Designing a minibinder against Phytophthora protein aardvark

The target is protein aardvark from Phytophthora, and the sequence used here may represent a single domain of it. The site is a mostly helical surface where small and greasy side chains lie among aromatic and basic ones. Every structure and every effect on binding described here comes from computation, not from experiment.

Target sequence: MTETNRQRILDANGIDAVLSAMQAFPQHSGVQKRSCWALLTLAGSDLMCDNIAMRGGLGAIIAAMLNCPADEHVQHYGSWALVNLLSGTERLQNFARREGVQEIAQAAHACFPEHEGIQEKTLEILRLLG

Starting binder: MRKFFKSRKSKDFLRDLKEALRAALAAIDDDDDDDDDDDHGFSREEVKEFVEILKELIEDIKKLAKKQ

Backbone model:
């Protein structure tokens, strides 16, 4: 079953390993963009989004976007992962408001006006938090 | 076990990333014929994509560890 494959990744602490890499190299855009992309790939279900959030994934993505504001891949994968994580819970939305995610989304929206993915995801973040 | 990871630098979490890679590869090799992957956030293709991202992440970190 598909759940068995997801469970194997969880049992191997793949989420924790990615988050730890993000913390170890906070200003390395290659590590941050690939980590945001990995988390986005895992954020395909409510269960996985809950696990990512529970392990500190929201804060890690926020930090990645703050540390690498001019990297379009970090902003794209980061904002997309935020949409997935924030869509399911008001508690995470409140945390994101306190951490300044509205300002982060506005900055990415302004910085990448021709990037359709960033435009779409940053507007959705602002809608969720507004 | 996880405590070693949190108290150490790049070497400890690199080991954990390699273990996550092995687990993901094993999940692909399990040949899950029941996997109808059209709308799943964790389909066979997504596991393969995750594997490729981990490989690239591991390579980036190995380069950073050697430059110290």
């Amino acid at each position: 079953m598909t759940e068995t494959n997801r469970q194997r990744i969880l049992d191997a602490n793949g989420i924790d390993a990615v988050l730890s890499a993000m913390q170890a190299f906070p200003q390395h855009s290659g590590v941050q963009k690939r980590s945001c992309w990995a988390l986005l790939t895992l954020a395909g279900s409510d269960l996985m989004c809950d696990n990512i959030a529970m392990r500190g994934g929201l804060g890690a993505i926020i930090a990645a976007m703050l540390n690498c504001p001019a990297d379009e891949h970090v902003q794209h994968y980061g904002s997309w992962a935020l949409v997935n994580l924030l869509s399911g819970t008001e508690r995470l939305q409140n945390f994101a408001r306190r951490e300044g995610v509205q300002e982060i989304a506005q900055a990415a929206h302004a910085c990448f006006p021709e990037h359709e993915g960033i435009q779409e995801k940053t507007l959705e973040i602002l809608r969720l938090l507004g | 076990m996880r405590k070693f990871f949190k108290s150490r630098k790049s070497k400890d979490f690199l080991r954990d990333l390699k273990e996550a890679l092995r687990a993901a590869l094993a999940a692909i090799d399990d040949d899950d014929d029941d996997d109808d992957d059209d709308d799943h956030g964790f389909s066979r293709e997504e596991v393969k994509e995750f594997v490729e991202i981990l490989k690239e992440l591991i390579e980036d970190i190995k380069k950073l560890a050697k430059k110290q």

The binder has 68 residues, with two helices joined by an aspartate-rich loop. Its first helix sets Phe13 and Leu17 against the target's stretch from Ala17 to Phe25. Its second runs from the target's Leu42, past Trp37 and Arg34, to Phe25 and His28. Each variant changes the incumbent, the best design so far, and is compared with it.

The first variant combines L17W and D32E. The binder's Leu17 rests on the target's Ala17 and Val18, while Asp32, in the loop, has no stable partner. The variant ranks worse, and no reliable binding arrangement emerges. An indole may be too bulky for this spot, though the loop change cannot be excluded as a cause.

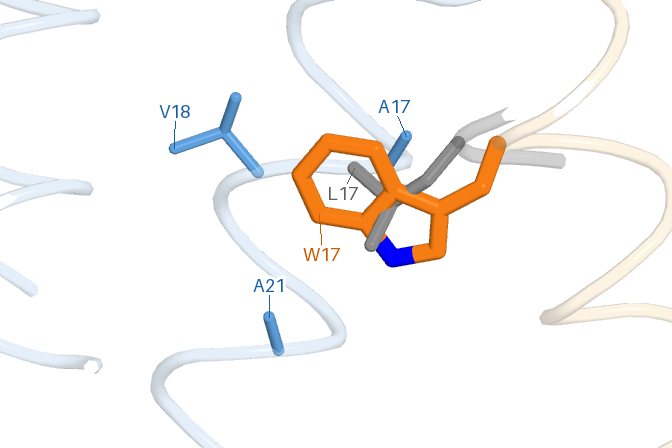
L17W near the target's Ala17, Val18 and Ala21, with the old side chain in gray, the new one in orange and target residues in blue. Throughout, dashed lines are the polar contacts of just the one model drawn; the text counts only contacts that most of the models share.

D60E and L64Y alter the end of the second helix, where Asp60 forms a salt bridge with the target's Arg34 and Leu64 lies against its Phe25 and His28. Predicted binding is essentially unchanged, so the incumbent stays. The binder shifts, Glu60 keeps the bridge and reaches His28, and Tyr64 adds a hydrogen bond to that histidine. The extra contacts bring no evident gain.

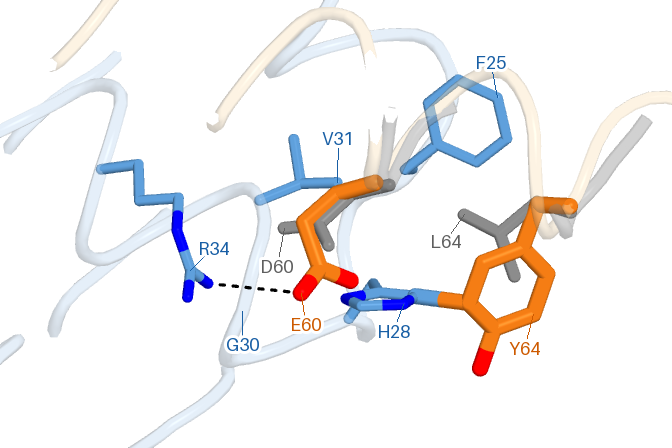
D60E and L64Y with the target's Phe25, His28, Val31 and Arg34.

The next variant pairs E49L with I53L. Glu49 lies against the target's Trp37 and hydrogen bonds to it, and Ile53 meets Arg34, Trp37 and Ala38. The pair is predicted to weaken binding, and the binder's placement becomes uncertain. Leucine cannot supply the hydrogen bond at 49, and its different branching may fit poorly at 53.

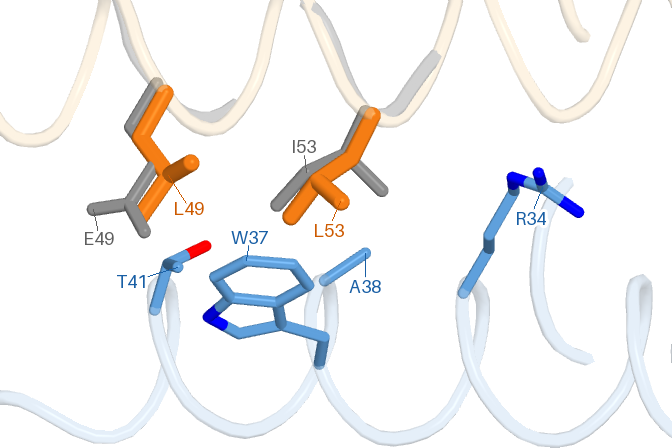
I53L and E49L beside the target's Arg34, Trp37, Ala38 and Thr41.

D32S removes a charge from a loop position with no consistent hold on the target. It ranks level with the incumbent and is not kept. Ser32 finds no partner either, and although the binder's Asp16 now meets the target's Ala17, this stretch of loop seems to contribute little in the present arrangement.

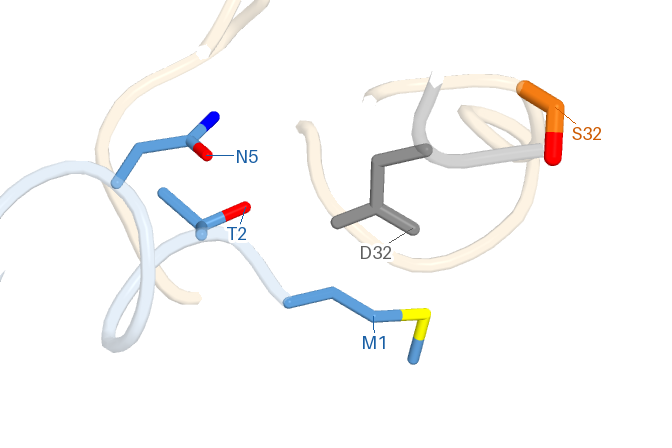
D32S near the target's Met1, Thr2 and Asn5.

A27H, F50I and I53T come together. Ala27 touches the target's Asn5, Phe50 sits among its Ile9, Ala38 and Leu42, and Ile53 covers the patch around Trp37. This variant underperforms in silico and yields no dependable model of the complex. Losing the phenyl ring from a hydrophobic cluster is a plausible cause, but any of the three changes could be responsible.

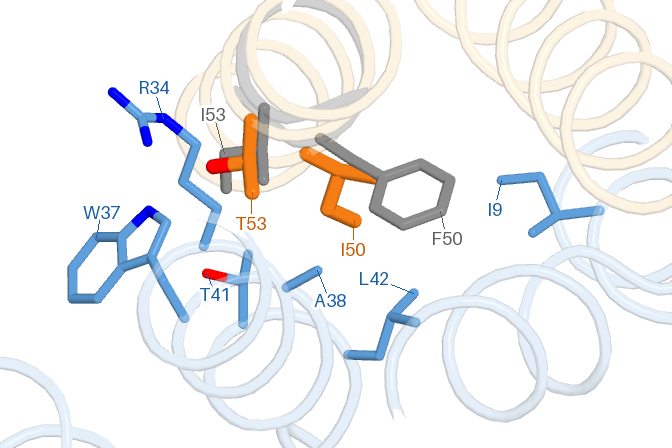
I53T and F50I among the target's Ile9, Arg34, Trp37, Ala38 and Leu42.

Another variant carries D30F, F42L and I61M. In the binder's loop, Asp30 has no regular contact and Phe42 leans on the target's Leu42, while in the second helix Ile61 meets the target's Phe25. The modelled interaction holds steady, and the incumbent remains. Phe30 stays unengaged, the new leucine keeps the old contact, and Met61 also reaches the target's Ala21, while the binder's Leu17 loses Val18. These nonpolar exchanges appear to be tolerated without adding much.

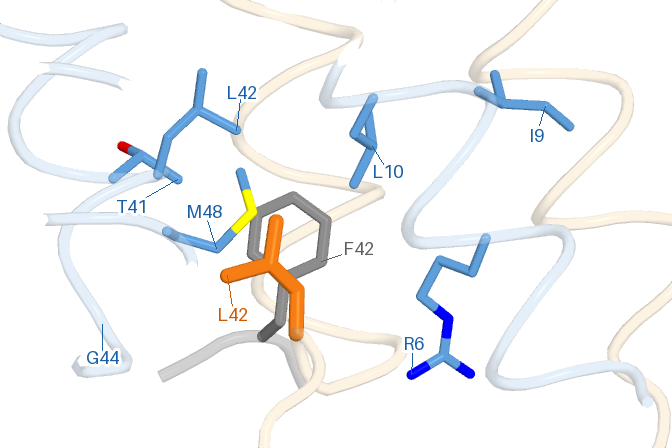
F42L near the target's Arg6, Ile9, Leu10, Thr41 and Leu42.

D31I replaces an unengaged loop aspartate, and I53A trims the side chain lying on the target's Arg34, Trp37 and Ala38. The modelled interface improves, and this variant becomes the incumbent. Ile31 only grazes the target's Asn5. Ala53 gives up Arg34 but keeps Trp37 and Ala38, while the binder's Glu52 now packs against Trp37 and its Asp60 against Arg34. A methyl group may let the helix settle closer, although the two changes are not tested separately.

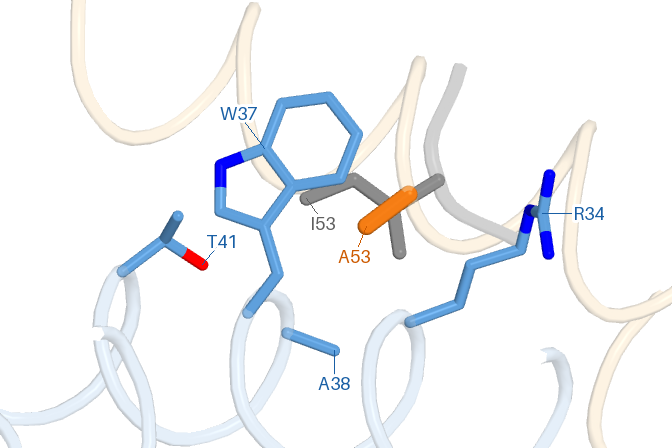
I53A facing the target's Arg34, Trp37, Ala38 and Thr41.

D16Y and E52W exchange acids for aromatics. Asp16 brushes the target's Ala12, Asn13 and Ala17, and Glu52 rests on its Trp37. The variant ranks far worse, with no trustworthy placement of the binder. Large rings may crowd the edges of the interface, and removing two helix surface charges could also matter.

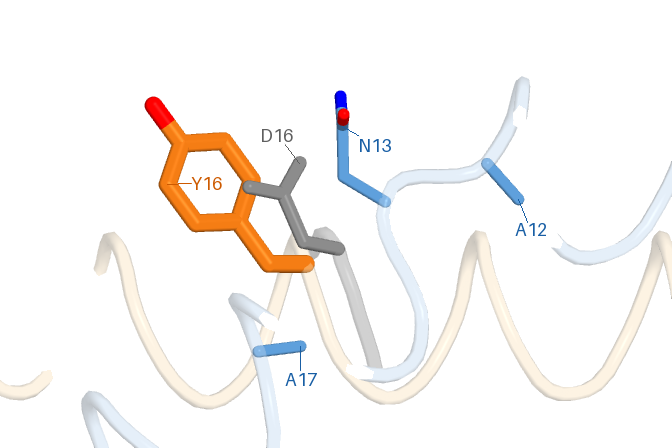
D16Y beside the target's Ala12, Asn13 and Ala17.

F13G, A26K and D60N span both helices. Phe13 covers the target's Ala17, Ser20, Ala21, Ala24 and Phe25, Ala26 skims its Arg8, and Asp60 pairs with its Arg34. Predicted binding weakens sharply, and the complex is no longer well defined. Each change has a possible cost: glycine removes a broad contact and destabilizes helices, lysine brings positive charge near an arginine, and asparagine cannot form a salt bridge.

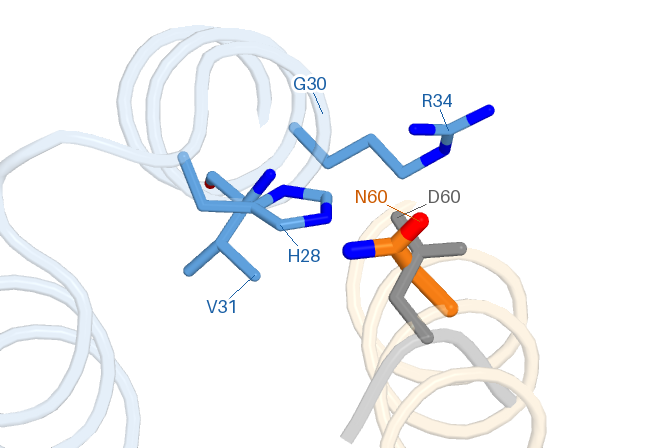
D60N with the target's His28, Gly30, Val31 and Arg34.

A24T is a single change late in the binder's first helix, where Ala24 makes no lasting contact. The modelled interaction gets much stronger, and the variant takes over as incumbent. Thr24 fits against the target's Ile9 and Gly14, and the binder repositions. Its Leu14 now meets the target's Phe25, Leu17 meets Ala21, and Leu21 meets Ala17, while Phe13 leaves Ser20, Ala21 and Phe25 but keeps the target's Ala24. Threonine probably fills a shallow space beside the glycine that alanine cannot, favoring an arrangement that engages the helix's row of leucines.

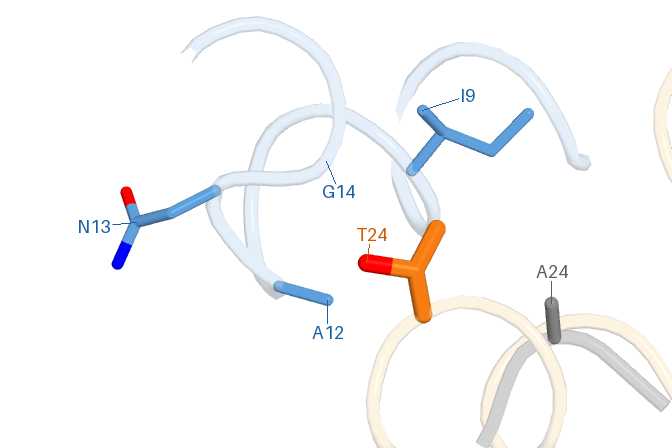
A24T near the target's Ile9, Ala12, Asn13 and Gly14, with the old binder laid onto the new pose.

F13W enlarges the binder ring that now rests on the target's Ala24. It underperforms badly in silico. Trp13 touches the same alanine, so the contacts do not explain the drop, though the larger ring may be awkward to accommodate.

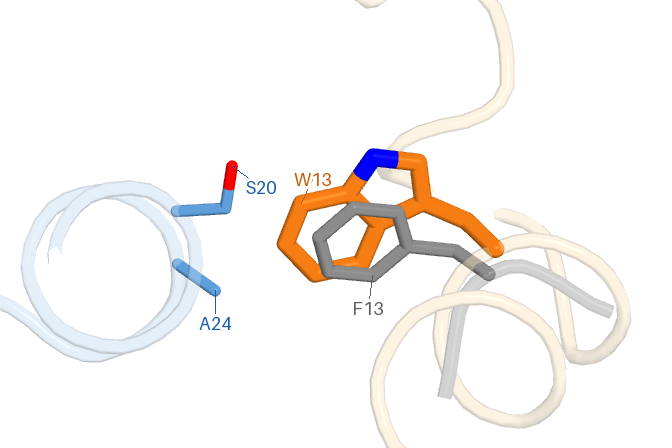
F13W beside the target's Ser20 and Ala24.

R2Y and K3F replace basic residues at the binder's N-terminus that do not engage the target, and the accompanying L64I reshapes the side chain on the target's Phe25 and His28. The combination is predicted to strengthen binding and is carried forward as the incumbent. Neither new aromatic finds a partner, Ile64 keeps the leucine's contacts, and the binder's Asp60 gains His28. A snugger fit at the end of the second helix is one reading, but an indirect effect of the N-terminal changes is also possible.

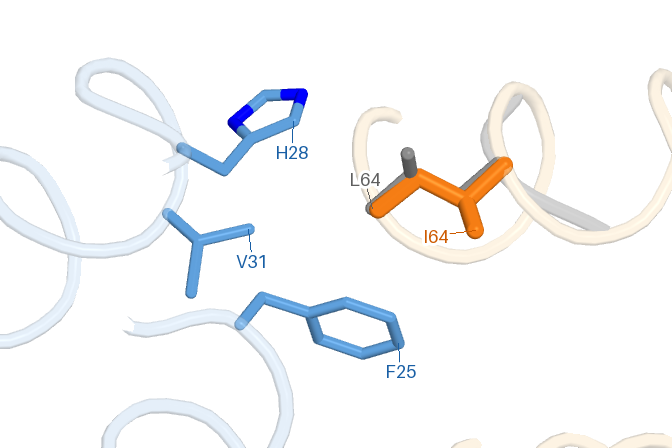
L64I with the target's Phe25, His28 and Val31.

I28H changes a residue at the start of the binder's loop that packs against the target's Ile9. The modelled interface deteriorates severely. The histidine makes no steady contact and the binder moves: Leu14, Leu17 and Leu21 lose the contacts gained with A24T, and Phe13 returns to the target's Phe25. Ile28 thus appears to be a hydrophobic anchor that helps hold the whole first helix in place.

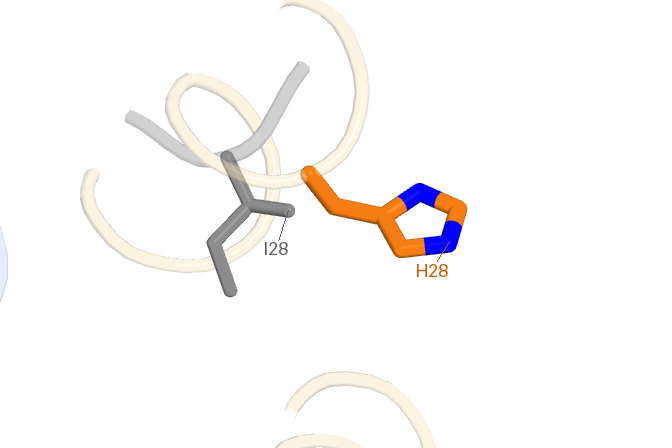
I28H, with the old binder laid onto the new pose and no target residue close enough to be drawn.

In the second helix, E49Q neutralizes a residue now lying on the target's Thr41, and L54K charges one that lightly touches its Val18 and Ala38. The variant ranks much worse and has no convincing bound arrangement. Lysine in such nonpolar surroundings is the likelier problem, though a role for the glutamate's charge remains open.

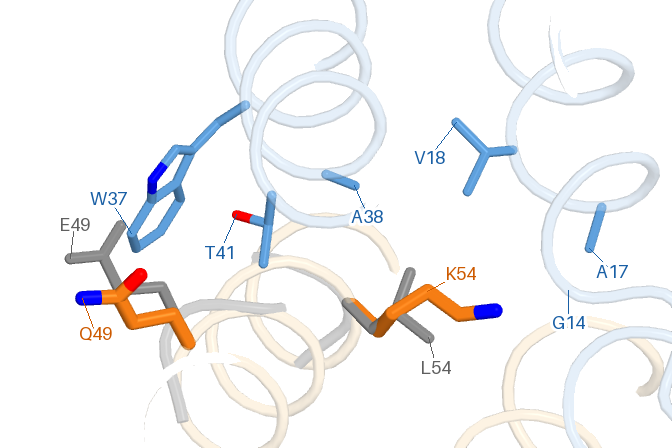
L54K and E49Q near the target's Ala17, Val18, Trp37, Ala38 and Thr41.

F13W returns alongside F50V. Phe13 touches the target's Ala24, and Phe50 occupies the cluster of Ile9, Ala38 and Leu42. The modelled interaction gets far weaker, and the binder cannot be placed with confidence. Valine probably underfills the cluster, but F13W has already done poorly by itself, so the cost of F50V is unknown.

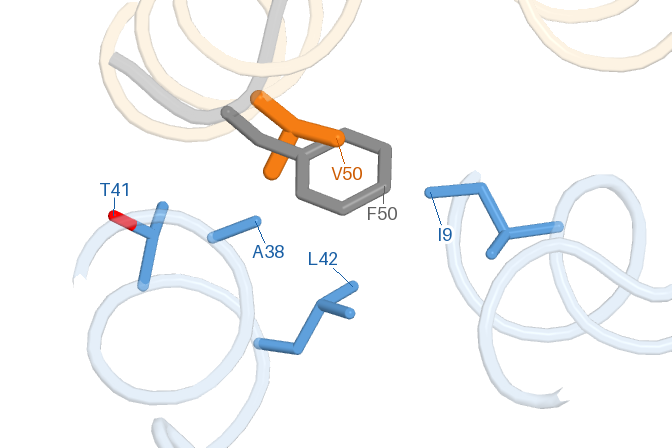
F50V among the target's Ile9, Ala38, Thr41 and Leu42.

F5K, K9V and I28H are combined next. Phe5 and Lys9, early in the first helix, have no stable target contacts, whereas Ile28 sits on the target's Ile9. A large loss of binding is predicted. The binder shifts, with Lys5 grazing the target's Met54, Val9 meeting its Gln23, and Leu17 moving to its Val18. The histidine is again unengaged and the same leucine contacts vanish as with I28H alone, which suggests that this change is enough to account for the loss.

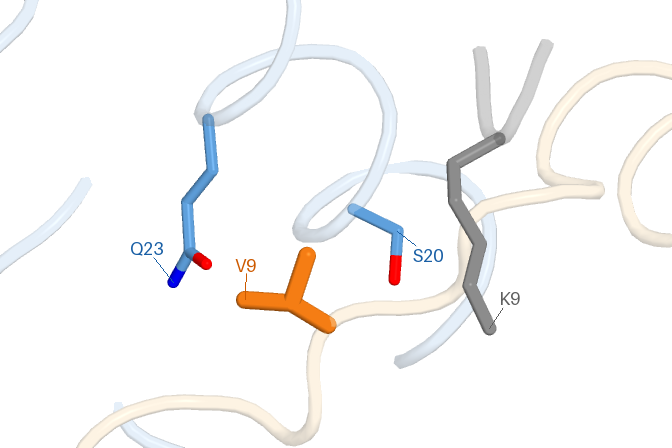
K9V near the target's Ser20 and Gln23, with the old binder laid onto the new pose.

F13W is now tried alone on the current incumbent, where Phe13 still lies on the target's Ala24. The variant ranks worse, though by less than the earlier single change. Trp13 keeps that contact, while the binder's Leu17 picks up the target's Ser20 and Leu21 its Val18. The added contacts do not account for the decline, but phenylalanine is preferred in both backgrounds.

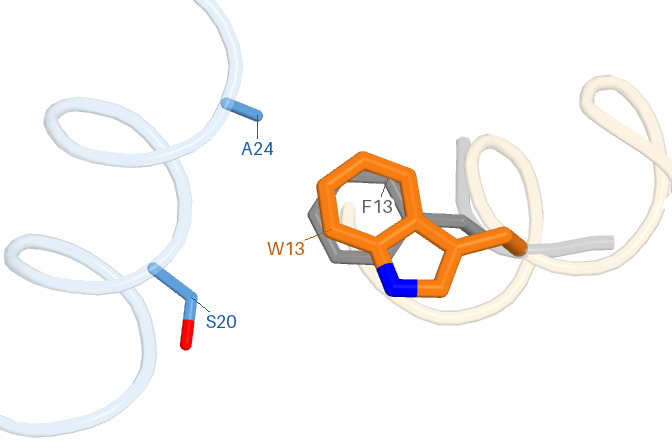
F13W with the target's Ser20 and Ala24.

K9V by itself replaces a binder lysine that has no fixed partner on the target. In silico it performs about as well as the incumbent, which stays. Val9 is also unengaged, so its earlier contact with the target's Gln23 probably reflected the displaced binder.

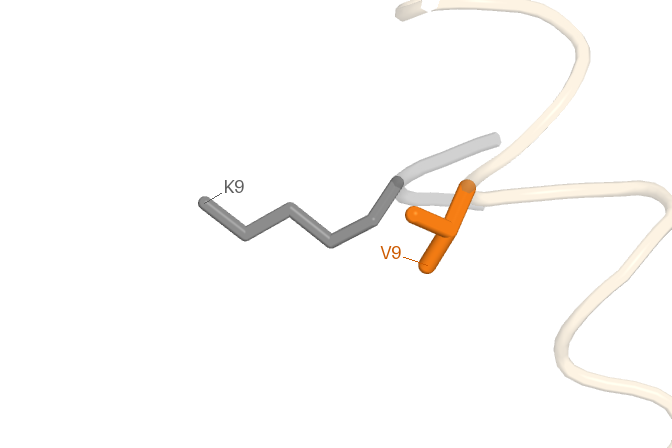
K9V, with no target residue close enough to be drawn.

F5K by itself puts a charge in place of a binder ring that likewise sits clear of the target. The ranking scarcely moves, and the change is not adopted. Lys5 forms no persistent contact. With F5K and K9V each neutral, I28H is the most likely cause of the triple variant's decline.

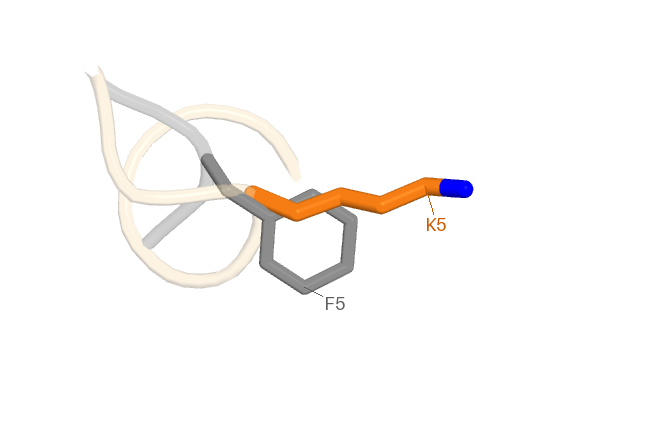
F5K, with no target residue near enough to be drawn.

The best design overall carries R2Y, K3F, A24T, D31I, I53A and L64I. It ranks far better than the starting binder, and its interface is predicted with confidence.

Final binder: MYFFFKSRKSKDFLRDLKEALRATLAAIDDIDDDDDDDDHGFSREEVKEFVEALKELIEDIKKIAKKQ

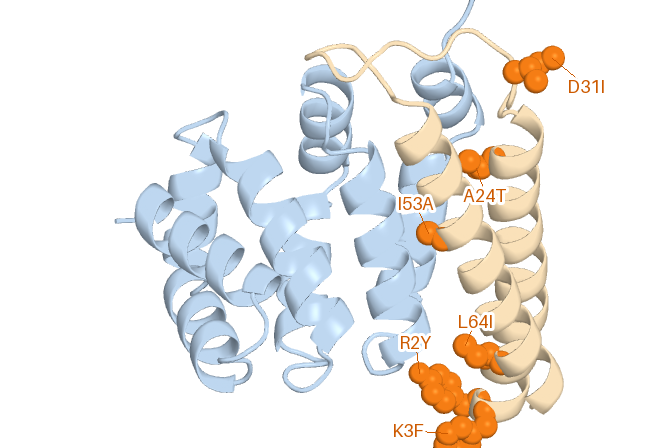
The whole final complex, with the target in pale blue, the binder in pale orange and the side chains that differ from the start as orange spheres.

Against this target, the predictions favor two helices that present closely fitted, mostly nonpolar side chains. The clearest evidence concerns the patch around the target's Ile9 and Gly14, which suits a compact threonine at binder position 24 and a hydrophobic isoleucine at 28. These appear to position Leu14, Leu17 and Leu21 on the target's Phe25, Ala21 and Ala17, with Phe13 on its Ala24. Nearby, the binder's Asp29 makes a backbone hydrogen bond to the target's Asn5, and Asp32 forms a salt bridge with its Arg8, though neither is tested in this arrangement.

On the second helix, the favored design has Phe50 in the target's cluster of Ile9, Ala38 and Leu42, and a small alanine at 53 against Trp37 and Ala38. Its acidic Glu56 and Asp60 pair with the target's Arg34, while Leu57, Ile61 and Ile64 cover the surface formed by Ala21, Val31, Phe25 and His28. These preferences are less certain, since they rest on modelled contacts and combined changes. Binder positions 5 and 9 appear to have some freedom.

The predictions argue most directly against histidine at binder position 28 and tryptophan at 13. Combined variants also counsel caution with large aromatics at 16, 17 and 52, a smaller residue at 50, lysine at 54, and loss of the acid at 49 or 60. Extra bulk and extra contacts do not reliably help here, and the largest predicted gain comes from a small side chain that seems to seat an entire helix better.